# Mutating a nanobody against a TlpA family disulfide reductase

The target was a TlpA family protein disulfide reductase from a Chitinophagaceae bacterium, possibly a single domain of it. The site consisted mostly of loops, offering aromatic side chains, an arginine and exposed backbone.

Target sequence: MGNPVSLADFKGKYVLLDFWASWCVPCRAENPNIVKAFRTYKDKGFTVLGVALERPDDKQLWMDAIHKDQLTWTQVSDFKFWNNDVAKLYGIAAVPQNFLIDPNGKIIEKNIKGEELEKMLTELFVN

Starting nanobody: QVQLAETGGGLVQPGGARTLSCAASESFFRALALGWYRQAPGKPRELVAEITTKGATYYGDSLKGRFTISRDNAANTVNLQMNNLAPEDTALYYCNAQKSRSDYVRAYWGQGTQVTVSS

A model of the two together, with the target as the first chain:
Amino acid sequence: MGNPVSLADFKGKYVLLDFWASWCVPCRAENPNIVKAFRTYKDKGFTVLGVALERPDDKQLWMDAIHKDQLTWTQVSDFKFWNNDVAKLYGIAAVPQNFLIDPNGKIIEKNIKGEELEKMLTELFVN
Amino acid sequence: QVQLAETGGGLVQPGGARTLSCAASESFFRALALGWYRQAPGKPRELVAEITTKGATYYGDSLKGRFTISRDNAANTVNLQMNNLAPEDTALYYCNAQKSRSDYVRAYWGQGTQVTVSS
Repeated sequence: MGNPVSLADFKGKYVLLDFWASWCVPCRAENPNIVKAFRTYKDKGFTVLGVALERPDDKQLWMDAIHKDQLTWTQVSDFKFWNNDVAKLYGIAAVPQNFLIDPNGKIIEKNIKGEELEKMLTELFVN
Repeated sequence: QVQLAETGGGLVQPGGARTLSCAASESFFRALALGWYRQAPGKPRELVAEITTKGATYYGDSLKGRFTISRDNAANTVNLQMNNLAPEDTALYYCNAQKSRSDYVRAYWGQGTQVTVSS
């Protein structure tokens, strides 16, 4: 099973809860934007939690994707594919999807990508 | 519009066999993967079998050897051959497809076909 991780472990930080998968081409295309955001803001109270919808036999493919795409934040998968427990809790029917969660655990944005992600984080951390 | 349609369910005696068929629209048949899930009463839905467009297959742990998934490219169907059925195989069986778009991959589900194995 995947590692037990709770959003309470991230209290006091903005968290991008990122649903993705190694086999998901649009997810892989977005990963560089998330890497840039993480590197820019990780020391300013921002982090990412990656939840991957991987098949049971895809552990190596998952790890290879994390390495290749430089996804150096917390990564979890229960290897249940579309039956991923976290994905079901958040009603995920497609990937990529994400939620921006404030330091008190409240979801403040959904499905922010690319330039929109950069603008949002600039407003949160620079302005 | 009907995008995934399951057929082949019904009542089966223990030890029997049955083939389920999932007819897919052309766009769904060319999806990233097609497969079968099942949900028994009071249990979570579970993966039974999956086949990719390249022909790779994947089976749930307890089902390997009894169930076989295949593609029929001429008929645009994905078929599940089930052998040596037991009462614990009683469930609603769903066809599933993953369809890729430029900005996401989405899972789609059929309405399901019931397989009931008498005790």

The structures and binding effects described here are plausible, but all were computed rather than measured. Numbering is sequential along each chain, with no antibody scheme. Mutated residues always belong to the nanobody and their contact partners to the target. Each round modified the running best, initially the starting nanobody.

## Round 1: V105F

Val105 in CDR3 rested against target Trp23 and Cys24 and shared a backbone hydrogen bond with Val95. Phenylalanine was predicted to diminish binding and was dropped. No reliable pose emerged; perhaps the ring was too bulky.

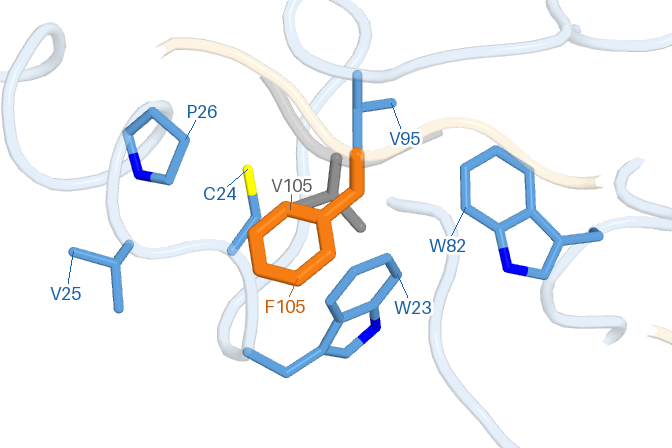
V105F near target Trp23, Cys24 and Val95, with the old side chain gray, the new one orange and target residues blue. In every panel, a dashed line is a polar contact in that particular model; the text follows the consensus of the predictions, so the two can differ.

## Round 2: Q98R/S102G/Y104G/A107S

Gln98 contacted target Phe81 and Trp82, while Ala107 lay against Trp82 and bonded to Ala93's backbone. Ser102 and Tyr104 only grazed the surface around Pro26. Computed binding went down sharply, leaving the running best unchanged. With no trustworthy pose, the cause was unclear, though two glycines may have loosened CDR3.

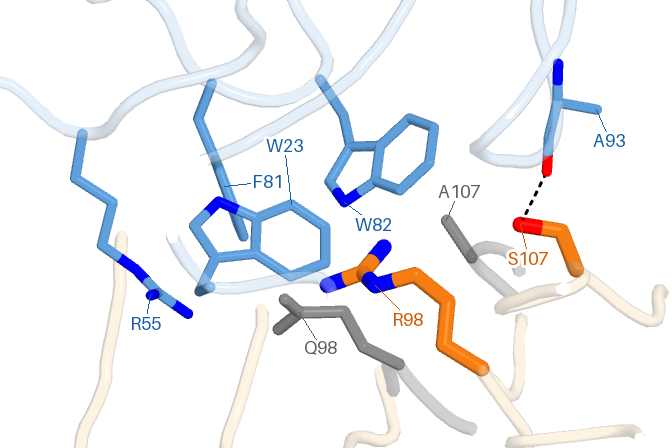
Q98R and A107S with target Phe81, Trp82 and Ala93.

## Round 3: R106K

Arg106 leaned on target Ala94. Predicted affinity held about steady with lysine, so arginine stayed. Lysine made the same contact, suggesting that either long, positive side chain could serve.

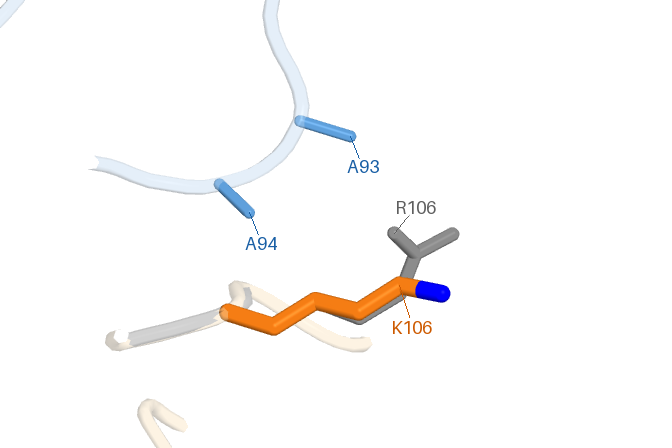
R106K beside target Ala93 and Ala94.

## Round 4: R101K/A107V

Arg101 brushed target Pro26, and Ala107 met Trp82 and Ala93. The pair was expected neither to help nor to hurt, and was not kept. Val107 preserved the Trp82 contact and backbone bond and added packing against Ala93, so a little extra bulk apparently fitted.

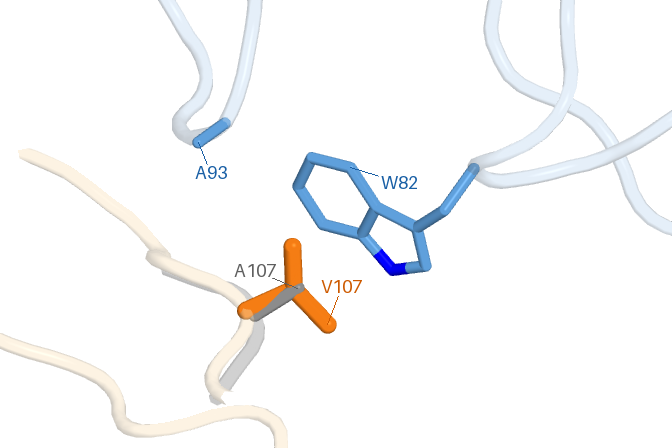
A107V beside target Trp82 and Ala93.

## Round 5: Y104G/A107S

Tyr104 skimmed target Pro26, Ala94, Val95 and Pro96, while Ala107 sat against Trp82. Predicted affinity decreased steeply, and the pair was discarded. The nanobody could not be placed reliably, even without round 2's other mutations. A floppier loop or a hydroxyl beside Trp82 could have been responsible.

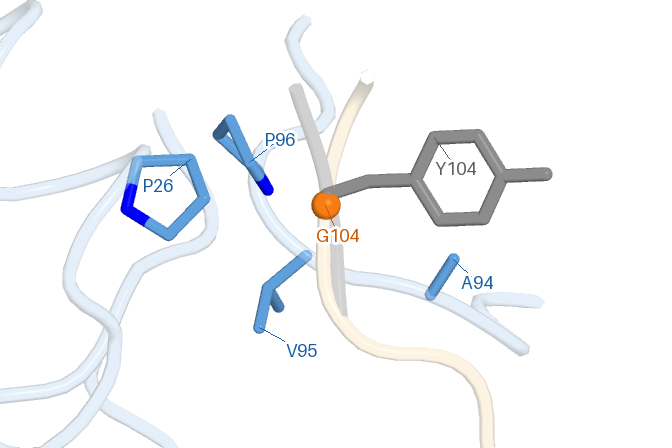
Y104G with target Pro26, Ala94, Val95 and Pro96.

## Round 6: L32F/Y104G/R106V/A107T

Leu32 in CDR1 had no lasting contact. Tyr104 touched the target lightly, Arg106 met Ala94, and Ala107 met Trp82 and Ala93. This set was expected to reduce affinity and was dropped. Its pose was uncertain. Every variant containing Y104G lost ground, which cast suspicion on the glycine without isolating it.

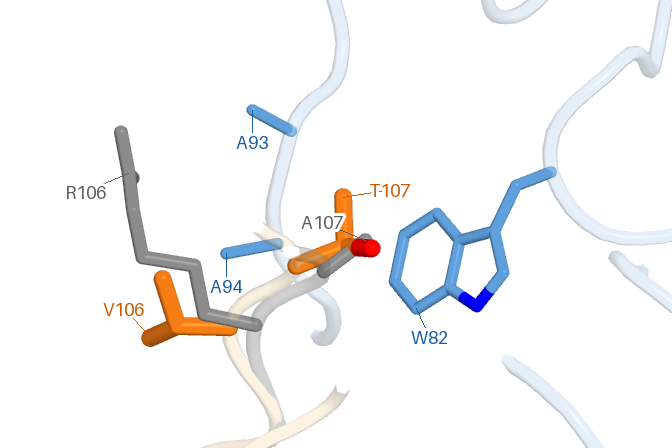
A107T and R106V near target Trp82, Ala93 and Ala94.

## Round 7: S100E

Ser100 in CDR3 made no consistent contact with the target. Glutamate was predicted to boost binding and joined the running best. It only grazed Val25 and Pro26, nonpolar neighbors that offered no clear explanation for the gain.

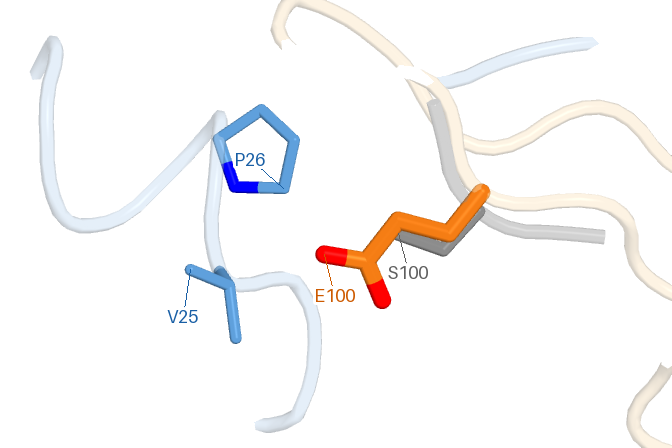
S100E near target Val25 and Pro26.

## Round 8: R101A

Arg101 lay at the edge of the interface by target Pro26. With alanine, computed binding hardly moved, and the running best stood. The faint contact persisted, suggesting that arginine's length and charge contributed little.

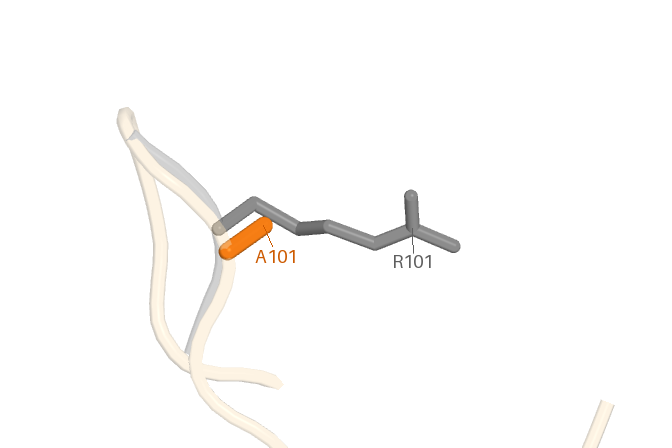
R101A, with no target residue near enough to draw.

## Round 9: Y104R

Tyr104 sat loosely over target Pro26 and the stretch from Ala94 to Pro96. Arginine left predicted affinity essentially unchanged and was not adopted. It skimmed the same residues, so an aromatic ring seemed unnecessary here.

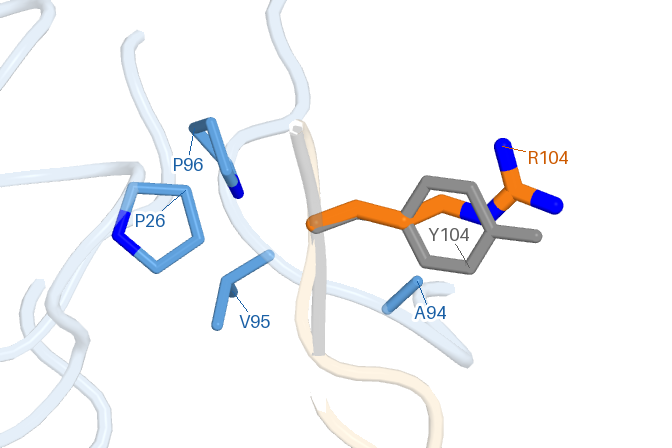
Y104R with target Pro26, Ala94, Val95 and Pro96.

## Round 10: E100Y/S102T/V105K/R106G

Glu100 and Ser102 brushed target Pro26. Val105 now nestled against Trp23 and Pro26, still bonded to Val95, and Arg106 contacted Ala94. The combination was expected to hurt badly and was discarded. No dependable pose remained. Putting a charge in valine's nonpolar niche was one plausible cause.

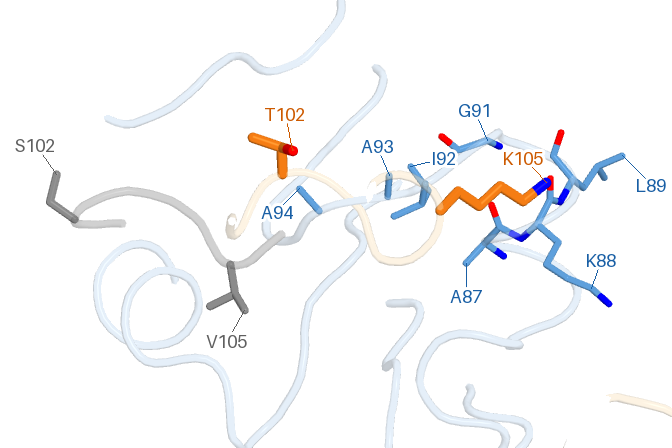
V105K and S102T, with the variant overlaid on the earlier design's pose, near target Ile92, Ala93 and Ala94.

## Round 11: Q98L

Gln98 lay against target Phe81 and Trp82, hydrogen bonding to the latter. Computed binding stayed about level with leucine, so glutamine remained. Leucine lost the hydrogen bond but reached Trp23, while the nanobody's Glu100 settled against Pro26 and its Tyr104 against Ala94. These changes may have offset each other.

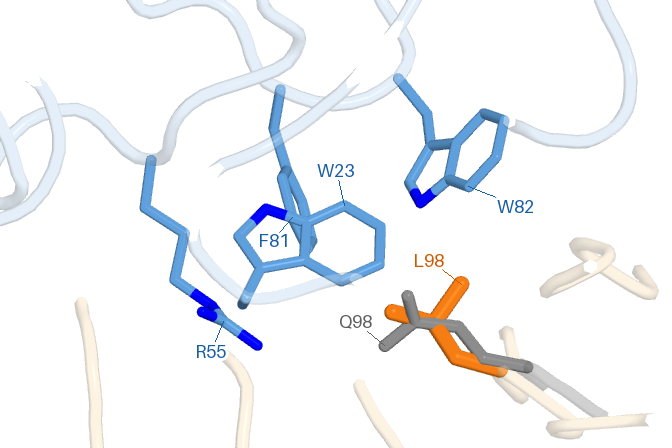
Q98L among target Trp23, Phe81 and Trp82.

## Round 12: A56K/Q98M

Ala56 in CDR2 had no regular partner, and Gln98 still faced target Phe81 and Trp82. Predicted affinity increased, and both mutations were carried forward. Met98 touched Trp23, Phe81 and Trp82, whereas Lys56 found no stable contact. Flexible, nonpolar methionine may have fitted the rings better than branched leucine, though a contribution from Lys56 could not be excluded.

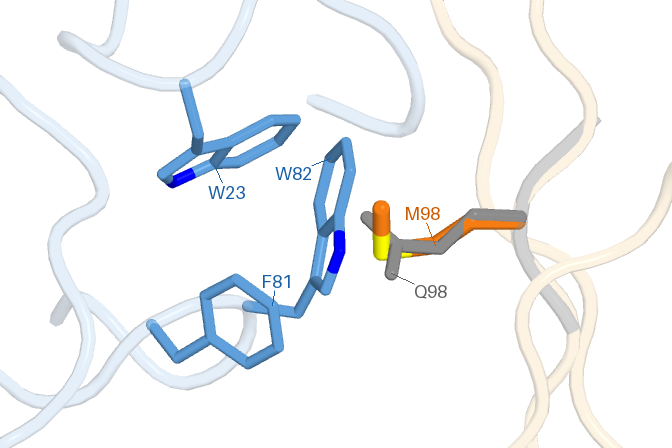
Q98M among target Trp23, Phe81 and Trp82.

## Round 13: D103S

Asp103, which initially made a backbone hydrogen bond to target Lys113, now only brushed Lys113, Pro26 and Pro96. Serine was predicted to make little difference and was set aside. It kept those light contacts, and the nanobody's Tyr104 gained packing on Ala94. The negative charge appeared dispensable.

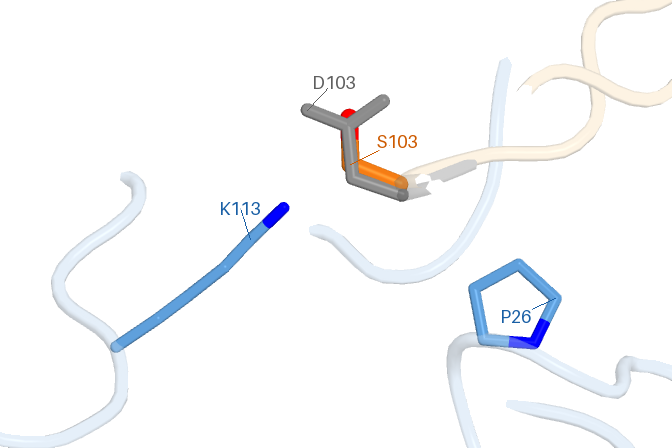
D103S near target Pro26 and Lys113.

## Round 14: E50Q/Y104K/V105A/R106G

Glu50 in CDR2 formed a salt bridge with target Arg55 and touched Phe81. Tyr104, Val105 and Arg106 ran alongside Ala94 and Val95, with Val105 against Trp23 and Pro26. Computed binding went far down, and nothing was kept. No convincing pose was found. Neutralizing the glutamate and trimming CDR3 probably weakened two anchors at once.

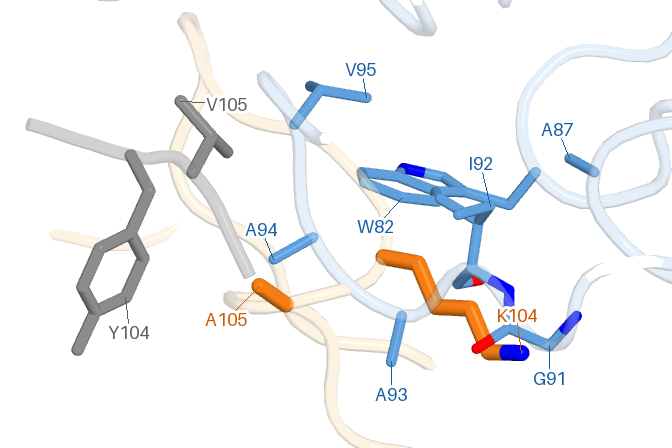
V105A and Y104K, with the variant superimposed on the earlier design's pose, near target Trp82, Ala94 and Val95.

## Round 15: E50Y/A107M

Glu50 paired with target Arg55, and Ala107 tucked against Trp82. Replacing both was expected to reduce affinity greatly, so they stayed. The variant had no reliable pose. Tyrosine could not form the salt bridge, and methionine may have overfilled a space that accepted valine; either might explain the loss.

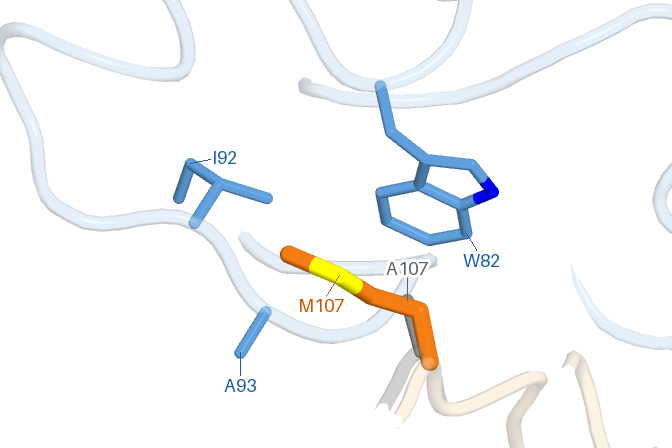
A107M beside target Trp82, Ile92 and Ala93.

## Round 16: A33S/T53S/S102V/D103S

Ala33 in CDR1 and Thr53 in CDR2 lacked persistent contacts. Ser102 and Asp103 grazed target Pro26, with Asp103 also near Pro96 and Lys113. Together the mutations were expected to enhance affinity, and the variant became the running best. Contacts at these positions were unchanged, leaving the gain unexplained. D103S alone had been neutral, so the others probably played a part.

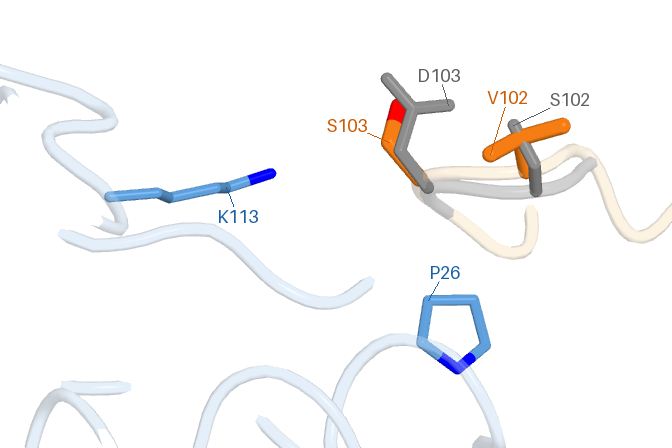
D103S and S102V near target Pro26 and Lys113.

## Round 17: Y58W/Y59I/E100P/R101M

In CDR2, Tyr58 rested on target Arg55 and Tyr59 brushed Asp57; Glu100 and Arg101 lightly touched Pro26. Computed binding went up, and all four mutations were kept. Trp58 lay against Pro56 and hydrogen bonded to Asp57, while the other three had no lasting contacts. Tryptophan's broad ring and NH donor may have suited this loop, and proline may have stiffened CDR3, but neither was tested alone.

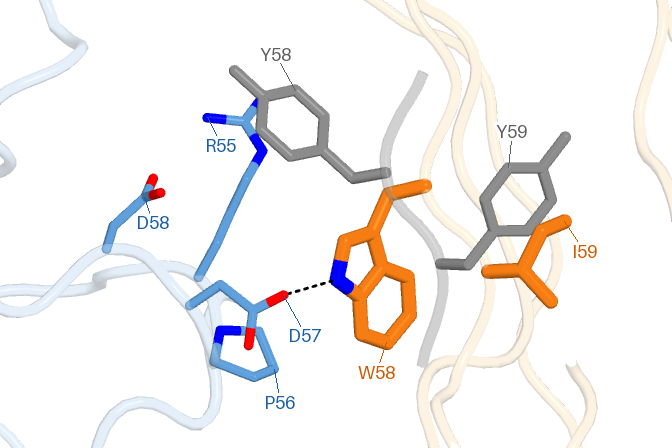
Y58W and Y59I with target Arg55, Pro56 and Asp57.

## Round 18: E50D/M98F/S103F/V105P

Glu50 held target Arg55, Met98 sat among the aromatic rings, Ser103 skimmed the rim near Lys113, and Val105 bonded to Val95's backbone. The set was predicted to diminish binding severely and was rejected. Its pose could not be settled. Proline lacks a backbone NH and may have disrupted the pairing with Val95, while shorter aspartate may have strained the salt bridge.

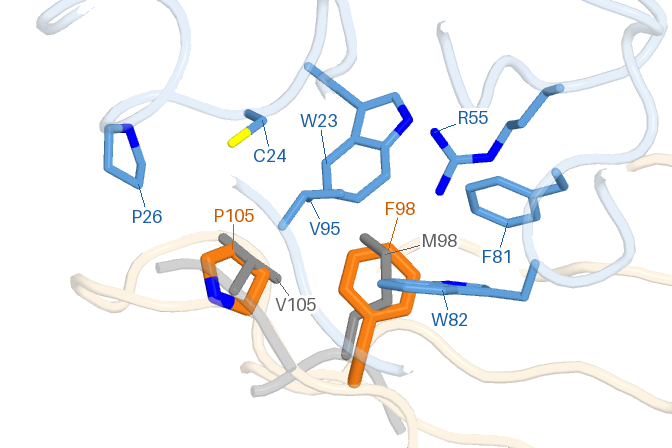
V105P and M98F with target Trp23, Phe81, Trp82 and Val95.

## The final design

The round 17 variant was best overall, with predicted affinity far above the start. It carried A33S/T53S/A56K/Y58W/Y59I/Q98M/S100P/R101M/S102V/D103S, and its interface was modelled with confidence.

Final sequence: QVQLAETGGGLVQPGGARTLSCAASESFFRALSLGWYRQAPGKPRELVAEITSKGKTWIGDSLKGRFTISRDNAANTVNLQMNNLAPEDTALYYCNAMKPMVSYVRAYWGQGTQVTVSS

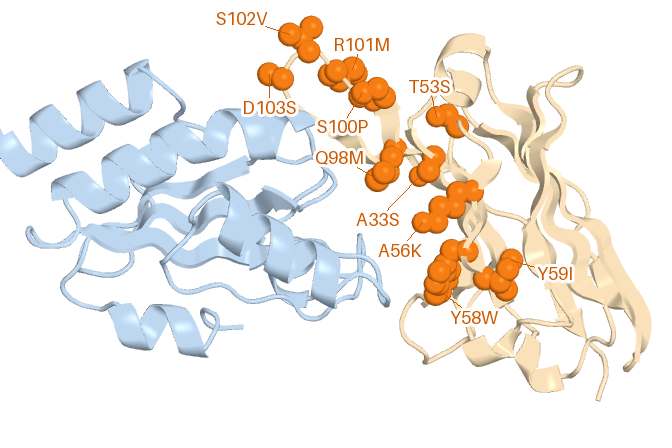
The final complex, with the target pale blue, the nanobody pale orange and side chains that differ from the start as orange spheres.

## What this target wants from a binder

The predictions favored nonpolar side chains against the target's Trp23, Phe81 and Trp82: flexible methionine at nanobody position 98, compact valine at 105, and alanine or valine at 107. Positions 105 and 107 also fastened CDR3 to the backbone of target Val95 and Ala93, with arginine or lysine at 106 resting on Ala94.

In CDR2, the favored design paired Glu50 with target Arg55 and set Trp58 against Pro56 and Asp57. Unmutated framework residues completed the interface: Tyr37 and Arg45 met target Asn83, Leu47 met Pro56, and Trp109 met Trp82. Nanobody positions 100 to 103 accepted varied side chains.

The predictions disfavored phenylalanine at 105. On evidence from combined mutations only, they also argued against other replacements of Val105, replacing Glu50, glycine at 104 or 106, and polar or long side chains at 107.